Target: Cell wall hydrolase SleB domain-containing protein

Target sequence: MTEAILCLAIAIYNESKGEPTKGQYAVAEVIHNRSNHNDYPDSYCGVVKQRGQFSWYKGSQSLKPPKHENKAWDESLKVAKNFSTKKTNYTKGSLYFNHQRLGVRFGKTLKCKIGNHVFF

Starting binder: DEEIKRRVYRLYPNVTAEDLEHIVRLAEEAGMPDAAAELRAAEGNNRRILDLYVEVMKRRGESPFPR

Predicted starting complex, target first:
């Protein structure tokens, strides 16, 4: 398992555990889209580690897989591996998401809703 | 943190009245009444609103960026 896939799976887990499978692919897409955007680091790990971006990221300890059996983690890891093999684009190139409770803010334009998230 | 602020300014060039109301509520929920008052007084001043937003989100332990 590559470091890139681990970073992607950790992001999927922290951001979308408990979401439908499509919503987990959607989070992977945002990380991927950012990694290809000039305003962001150019790797999944760089995007995930970007200072101030993800509140759950406190340093290298935040990138450790759960030590015991965890179905949500297993699902997140499977999504990360599958996405790395065949990219999806459910989010129409979205660079951002929020929980639907927070919604689309600051004049951004909604691209889709998947599970409890809005993508834009 | 100046890097965080510069990223926020680039990301959010236009703060609407609805966004300002949202940020004021976040400040009130975080127990920052002085920041809430400053936010209300800063309507139309995008840079000042975003500076306060960064501080409010820091108090809340949350990112100022969309996820």
């Amino acid at each position: 398992m590559t470091e890139a896939i681990l970073c992607l799976a950790i992001a999927i887990y922290n951001e979308s555990k408990g979401e439908p499978t499509k919503g987990q692919y959607a989070v992977a897409e945002v990380i991927h889209n950012r990694s290809n955007h000039n305003d962001y680091p150019d790797s999944y790990c760089g995007v995930v580690k970007q200072r101030g971006q993800f509140s759950w990221y406190k340093g290298s300890q935040s990138l450790k897989p759960p030590k015991h059996e965890n179905k949500a983690w297993d699902e997140s890891l499977k999504v990360a591996k599958n996405f790395s093999t065949k990219k999806t684009n459910y989010t129409k190139g979205s660079l951002y998401f929020n929980h639907q409770r927070l919604g689309v803010r600051f004049g951004k334009t909604l691209k889709c809703k998947i599970g409890n998230h809005v993508f834009f | 943190d100046e890097e965080i602020k510069r990223r926020v300014y680039r990301l959010y060039p236009n703060v609407t009245a609805e966004d300002l109301e949202h940020i004021v509520r976040l400040a009130e929920e975080a127990g920052m009444p002085d920041a809430a008052a400053e936010l209300r007084a800063a309507e139309g001043n995008n840079r000042r609103i975003l500076d306060l937003y960064v501080e409010v989100m820091k108090r809340r332990g949350e990112s100022p960026f969309p996820r």

Every structure and every effect on binding described here is computed by a structural model, plausible but not measured in any experiment.

## Round 1: positions 3 and 4

Problem: The round makes p.Glu3Arg + p.Ile4Leu in the binder's first helix. Glu3 forms a salt bridge with the target's Arg51, and Ile4 rests against the same arginine. What happens when both change?

Solution: The pair is predicted to diminish binding, so the starting binder remains the current lead. The model finds no reliable placement for either new side chain. A likely reason is charge: Arg3 would bring a positive group towards the target's positive Arg51. The round cannot say what Leu4 does alone.

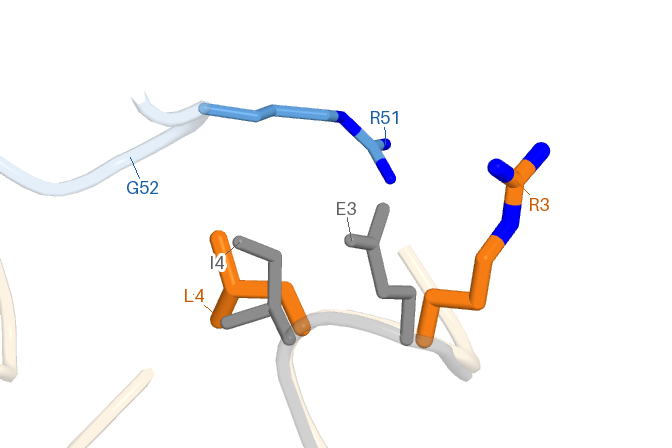
Close-up of p.Glu3Arg + p.Ile4Leu, with the old side chains in gray, the new ones in orange and the target's Arg51 and Gly52 in blue. In every panel, a dashed line is a polar contact in that particular model; the text follows the consensus of the predictions, so the two can differ.

## Round 2: position 66

Problem: The substitution is p.Pro66Phe, in the loop near the binder's C-terminus. Pro66 touches the target's Tyr96 and Phe120, and its backbone hydrogen-bonds to Gln53. Does a large aromatic ring suit this spot?

Solution: It is computed to be favorable, and Phe66 enters the current lead. The backbone bond to Gln53 stays, as do Tyr96 and Phe120, while Arg105, Phe106 and Lys108 of the target become new neighbors. The gain probably comes from the larger nonpolar surface that the ring offers.

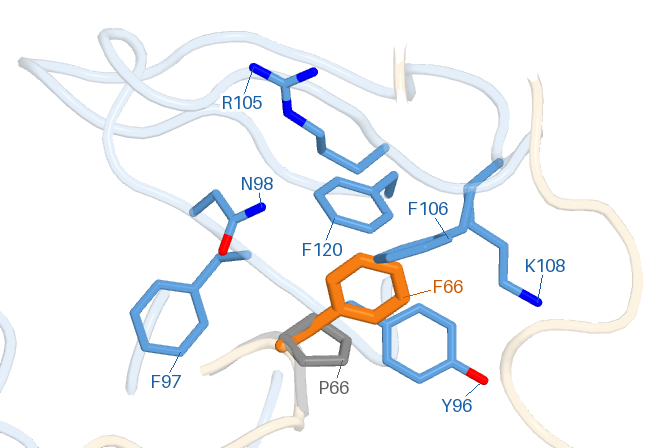
Close-up of p.Pro66Phe with the target's Tyr96, Phe97, Asn98, Arg105, Phe106, Lys108 and Phe120.

## Round 3: positions 11 and 14

Problem: Now p.Leu11Gln + p.Asn14Glu are made together. Leu11, in helix 1, lies against the target's Tyr96, and its backbone bonds to Lys108. Asn14, in the following loop, only grazes Phe106 and Gly107. Can both positions take more polar or charged side chains?

Solution: Together they are predicted to boost binding, and both are carried forward. Yet the listed contacts are the same before and after, so they do not explain the gain, nor do they show which substitution matters.

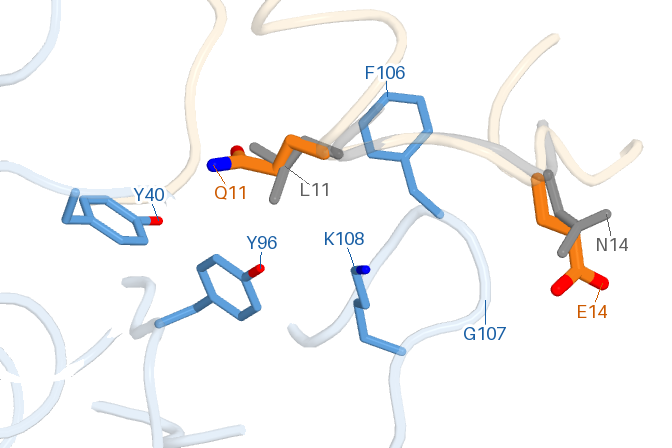
Close-up of p.Leu11Gln + p.Asn14Glu with the target's Tyr40, Tyr96, Phe106, Gly107 and Lys108.

## Round 4: positions 22, 58 and 67

Problem: This round combines p.His22Asn + p.Lys58Ala + p.Arg67Gln. His22, in helix 2, sits on the target's Arg105. Lys58, in helix 4, has no steady contact. Arg67, the last residue, has a salt bridge with Glu15, touches Phe97, and makes backbone bonds to Arg34 and Phe97. Is the salt bridge needed?

Solution: The trio is computed to be favorable, and all three join the current lead. Asn22 now hydrogen-bonds to the backbone of the target's Gly103. Gln67 loses the salt bridge but still touches Glu15 and Phe97, reaches Phe54, and adds a backbone bond to Gln53. These new contacts may offset the lost charge pair, though no single substitution can be credited.

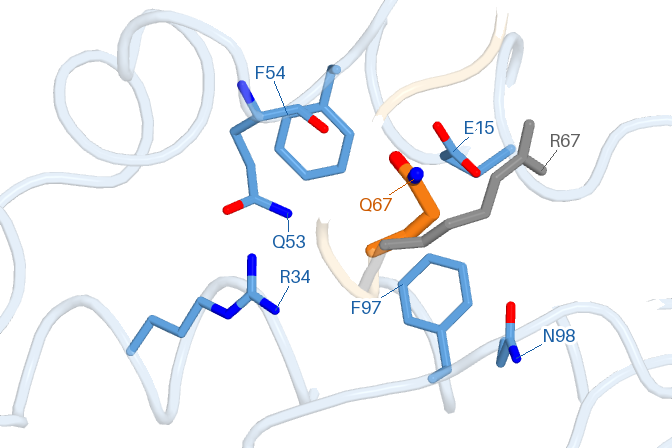
Close-up of p.Arg67Gln with the target's Glu15, Arg34, Gln53, Phe54, Phe97 and Asn98.

## Round 5: position 12

Problem: The single substitution p.Tyr12Asn falls in the loop after helix 1, where Tyr12 lies against the target's Phe106. Will a small polar side chain do the same work?

Solution: It is predicted to diminish binding strongly, and Tyr12 stays. The model gives Asn12 no dependable position. Asparagine has no aromatic ring to set against Phe106, which probably accounts for the loss.

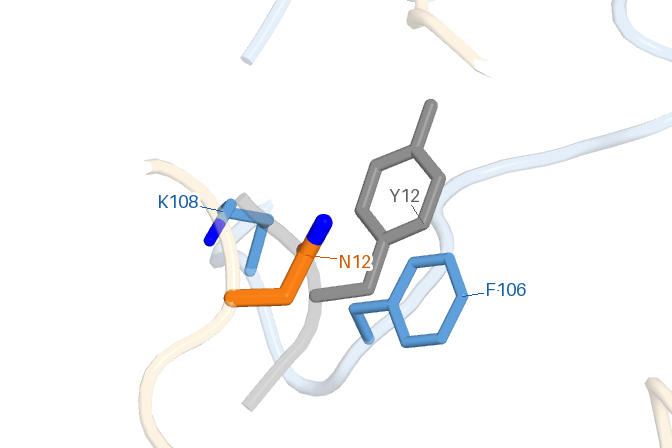
Close-up of p.Tyr12Asn with the target's Phe106 and Lys108.

## Round 6: position 66 again

Problem: Next comes p.Phe66Tyr, which keeps the ring and adds a hydroxyl. In the current lead, Phe66 touches the target's Tyr96, Asn98, Val104, Arg105, Phe106, Lys108 and Phe120. What does one polar group change?

Solution: A great deal: the substitution is computed to be highly unfavorable, and Phe66 is kept. Tyr66 gains a hydrogen bond to the backbone of Arg105 but no longer touches Asn98, Val104 or Phe106. Binder Gln11 also loses its contacts with Tyr96 and Lys108. Perhaps the added polarity fits poorly in a largely nonpolar contact.

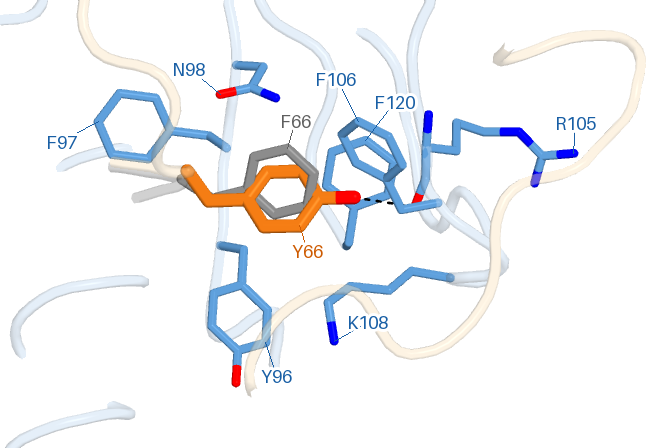
Close-up of p.Phe66Tyr with the target's Tyr96, Phe97, Asn98, Arg105, Phe106, Lys108 and Phe120.

## Round 7: positions 53, 60 and 62

Problem: Three substitutions arrive together: p.Tyr53Leu + p.Arg60Gly + p.Glu62Phe. Tyr53, in helix 4, touches the target's Phe106. Arg60, in the same helix, sits near the like-charged Arg101, and Glu62, in the loop beyond, skims Ser55, Arg101 and Leu102. What is the combined effect?

Solution: The set is predicted to diminish binding by a wide margin, and none is kept. No trustworthy pose emerges for the new residues. Losing the aromatic ring at 53 may contribute, but the round does not separate the three.

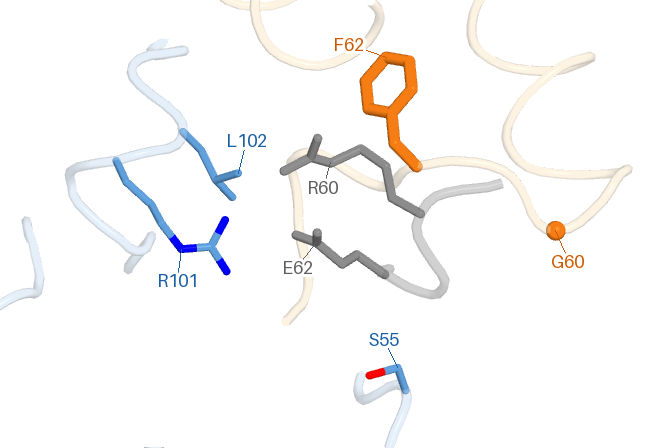
Close-up of p.Arg60Gly + p.Glu62Phe, with the variant laid onto the earlier design's pose and the target's Ser55, Arg101 and Leu102 drawn.

## Round 8: positions 25 and 61

Problem: The round tests p.Arg25Gln + p.Gly61Lys. Arg25, in helix 2, hydrogen-bonds to the backbone of the target's Arg101 and Leu102, while Gly61 only brushes Ser55. Can a shorter, neutral side chain replace Arg25?

Solution: Not in this pairing, which is computed to be very unfavorable. The current lead stands, and the model is unsure where either new side chain goes. Gln25 may be too short to keep the arginine's bonds, but Lys61 could share the blame.

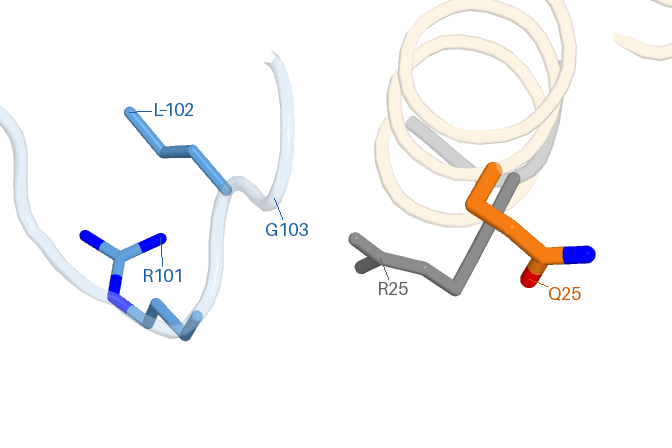
Close-up of p.Arg25Gln, with the variant laid onto the earlier design's pose and the target's Arg101, Leu102 and Gly103 drawn.

## Round 9: positions 14 and 22

Problem: Two residues brought in earlier change again, as p.Glu14Asn + p.Asn22Gln. Glu14 now touches the target's Gly107, and Asn22 hydrogen-bonds to the backbone of Gly103. Does the exact side chain matter?

Solution: The pair is predicted to diminish binding severely, so Glu14 and Asn22 remain. Neither replacement has a confident placement. Gln22 is longer than asparagine and may not fit the same contact, but the effect of position 14 cannot be separated out.

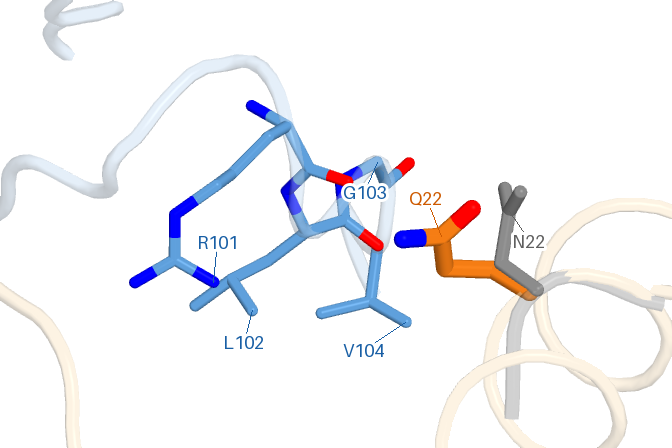
Close-up of p.Asn22Gln, with the variant laid onto the earlier design's pose and the target's Arg101, Leu102, Gly103 and Val104 drawn.

## Round 10: positions 1, 19 and 25

Problem: Here p.Asp1Gly + p.Asp19Pro + p.Arg25His are combined. Asp1 has a salt bridge with the target's Arg51. Asp19, in helix 2, hydrogen-bonds to the backbone of Arg105 and Phe106, and Arg25 does so to that of Arg101 and Leu102. Can the binder spare them?

Solution: Changing all three is computed to be strongly unfavorable, and the current lead is unchanged. The interface is no longer placed with confidence. Proline tends to disrupt helices and cannot replace aspartate's charged group, a plausible cause among three.

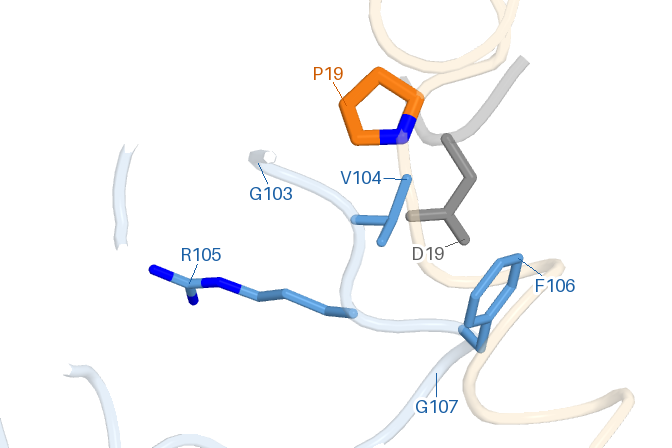
Close-up of p.Asp19Pro, with the variant laid onto the earlier design's pose and the target's Gly103, Val104, Arg105, Phe106 and Gly107 drawn.

## Round 11: position 66, without a ring

Problem: The substitution p.Phe66Leu keeps the site nonpolar but removes the aromatic ring, which touches residues from the target's Tyr96 to Phe120. Is greasiness enough?

Solution: Apparently not, since binding is predicted to diminish sharply, and Phe66 stays. Leu66 keeps Tyr96, Lys108, Phe120 and the backbone bond to Gln53, but loses Asn98, Val104, Arg105 and Phe106. The smaller, ringless side chain likely covers too little.

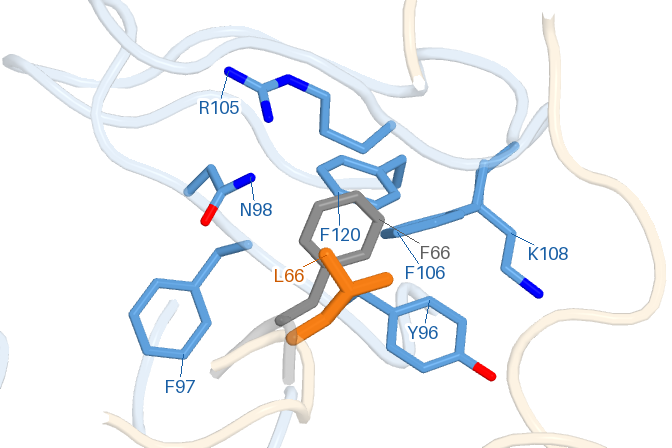
Close-up of p.Phe66Leu with the target's Tyr96, Phe97, Asn98, Arg105, Phe106, Lys108 and Phe120.

## Round 12: positions 1, 3 and 10

Problem: The trio is p.Asp1Thr + p.Glu3Asp + p.Arg10Gln. Asp1 and Glu3 both form salt bridges with the target's Arg51, and Arg10 has no steady contact. Is one salt bridge sufficient?

Solution: The trio is computed to be markedly unfavorable and is dropped. Asp3 keeps its salt bridge, but the neutral Thr1 makes no steady contact. Losing one negative charge beside Arg51 is a reasonable suspect, though not an isolated one.

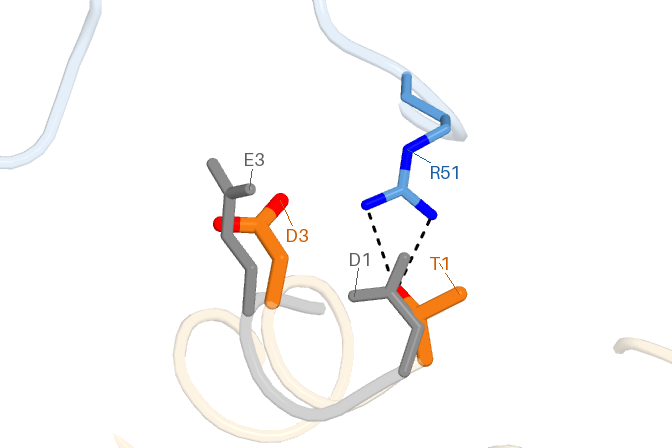
Close-up of p.Asp1Thr + p.Glu3Asp, with the old binder laid onto the new pose and the target's Arg51 drawn.

## Round 13: positions 17 and 18

Problem: At the start of helix 2, p.Ala17Asp + p.Glu18Asp change two residues that make no steady contact with the target. Can such positions matter?

Solution: They are predicted to boost binding, and both enter the current lead. Asp17 still touches nothing, and Asp18 comes only marginally near the target's Arg105. Elsewhere, Gln11 gains a hydrogen bond to Tyr40, while Arg7, Asp19 and Asn22 each lose one. The contacts do not explain the gain.

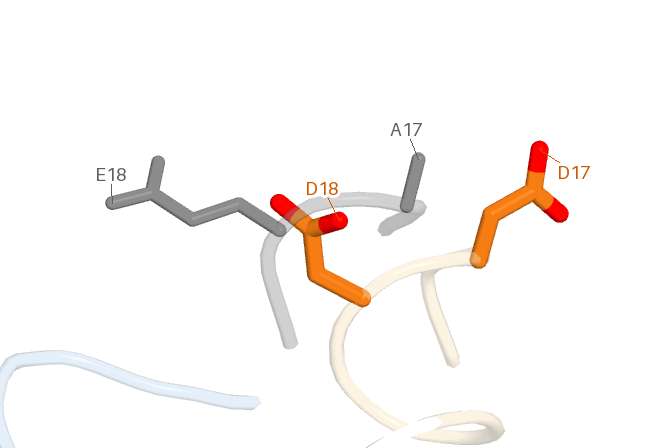
Close-up of p.Ala17Asp + p.Glu18Asp, where no target residue is close enough to be drawn.

## Round 14: position 19

Problem: A single substitution, p.Asp19Glu, keeps the negative charge and lengthens the side chain. Asp19 touches the target's Phe106 and hydrogen-bonds to its backbone. Is charge all that counts?

Solution: It seems not: the substitution is computed to be extremely unfavorable, and Asp19 remains. Glu19 gets no clear placement. As the charge is unchanged, the extra length is the likely problem.

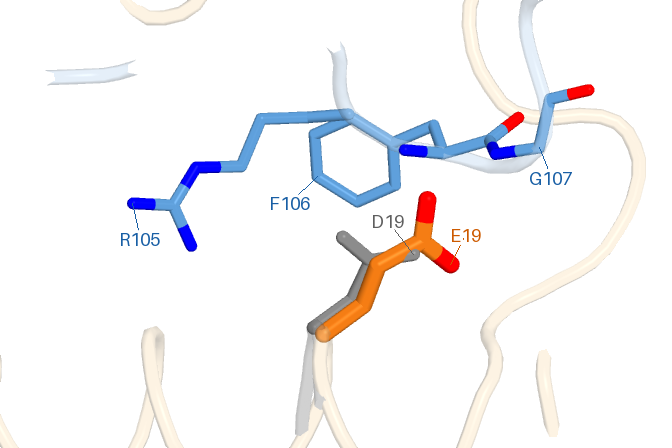
Close-up of p.Asp19Glu, with the variant laid onto the earlier design's pose and the target's Arg105, Phe106 and Gly107 drawn.

## Round 15: position 7

Problem: In helix 1, p.Arg7Asn replaces a long charged side chain with a short neutral one. Arg7 touches the target's Gln50 and hydrogen-bonds to the backbone of Arg51. Can asparagine stand in?

Solution: Binding is predicted to diminish greatly, and Arg7 is kept. Asn7 makes no steady contact, probably because it is too short. Nearby, Ile4 loses Arg51, and Gln11 loses Tyr40 and Tyr96; a few new contacts around Tyr12, Asp19 and Asn22 evidently do not compensate.

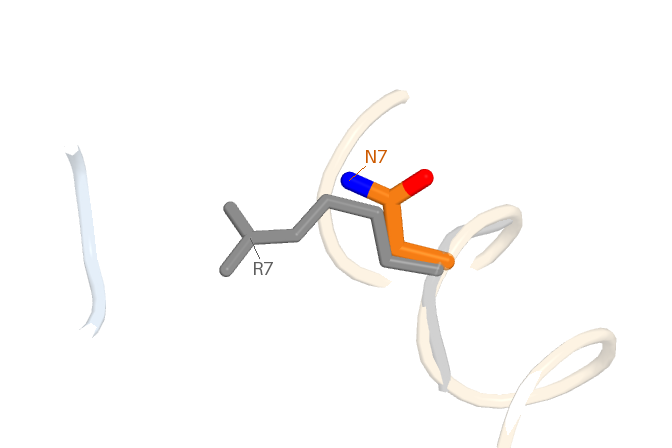
Close-up of p.Arg7Asn, with the old binder laid onto the new pose and no target residue close enough to be drawn.

## Round 16: positions 12 and 22

Problem: Finally for these two sites, p.Tyr12Phe + p.Asn22Gln are joined. Tyr12 touches the target's Phe106, and Asn22 touches Arg105. Does keeping the ring at 12 suffice?

Solution: The pair is computed to be deeply unfavorable, and the current lead holds. Phe12 still touches Phe106, and Gln22 even hydrogen-bonds to Arg105, but Gln11 loses Tyr40 and Tyr53 loses Phe106. The missing tyrosine hydroxyl or the longer Gln22 may be at fault; the round cannot tell which.

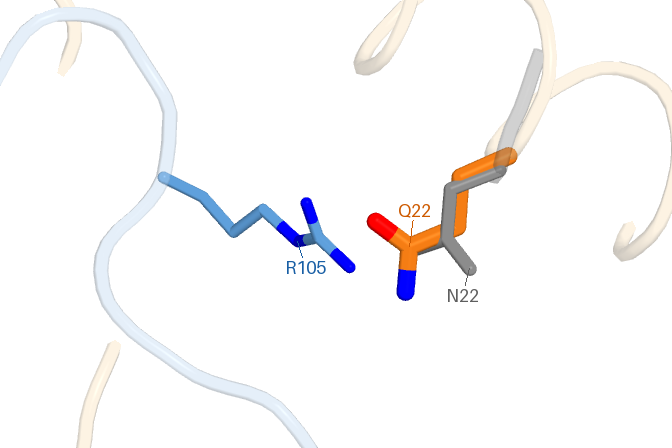
Close-up of p.Asn22Gln with the target's Arg105.

## The overall best design

The lead from round 13 is the overall best, and is predicted to bind far better than the starting binder.

Final design: DEEIKRRVYRQYPEVTDDDLENIVRLAEEAGMPDAAAELRAAEGNNRRILDLYVEVMARRGESPFFQ

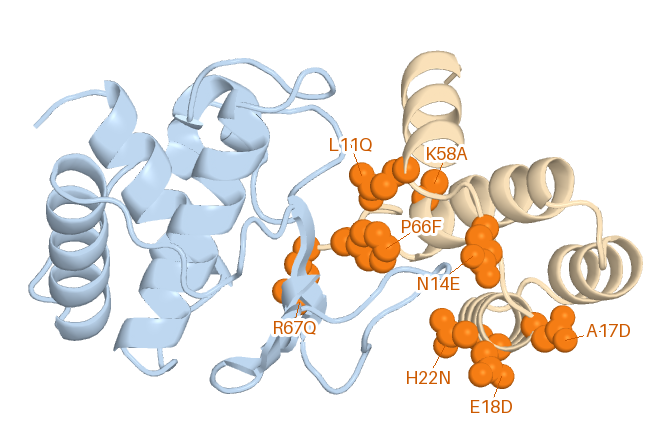
The whole final complex, with the target in pale blue, the binder in pale orange and the side chains that differ from the start as orange spheres.

## What this target wants from a binder

The predictions favor a nonpolar aromatic ring at position 66, against the target's Tyr96, Phe106 and Phe120. Phenylalanine outdoes proline, tyrosine and leucine there, each compared singly. Tyrosine is favored at 12, facing Phe106: asparagine fails alone, phenylalanine only in a pair.

Position 19 calls for aspartate, since even glutamate is strongly disfavored, and position 7 for a long, positive arginine. Near the target's Arg51, negative residues at 1 and 3 look best, and a positive one is a poor prospect, though those substitutions were never tested alone. The same doubt covers keeping Arg25 and Tyr53, and preferring asparagine to glutamine at 22.

Glutamine at 11 and 67, and aspartate at 17 and 18, came with gains in groups, so their separate worth is unknown. Above all, the predictions advise against shortening, lengthening or adding polarity to a side chain at the core contacts merely because the replacement looks similar.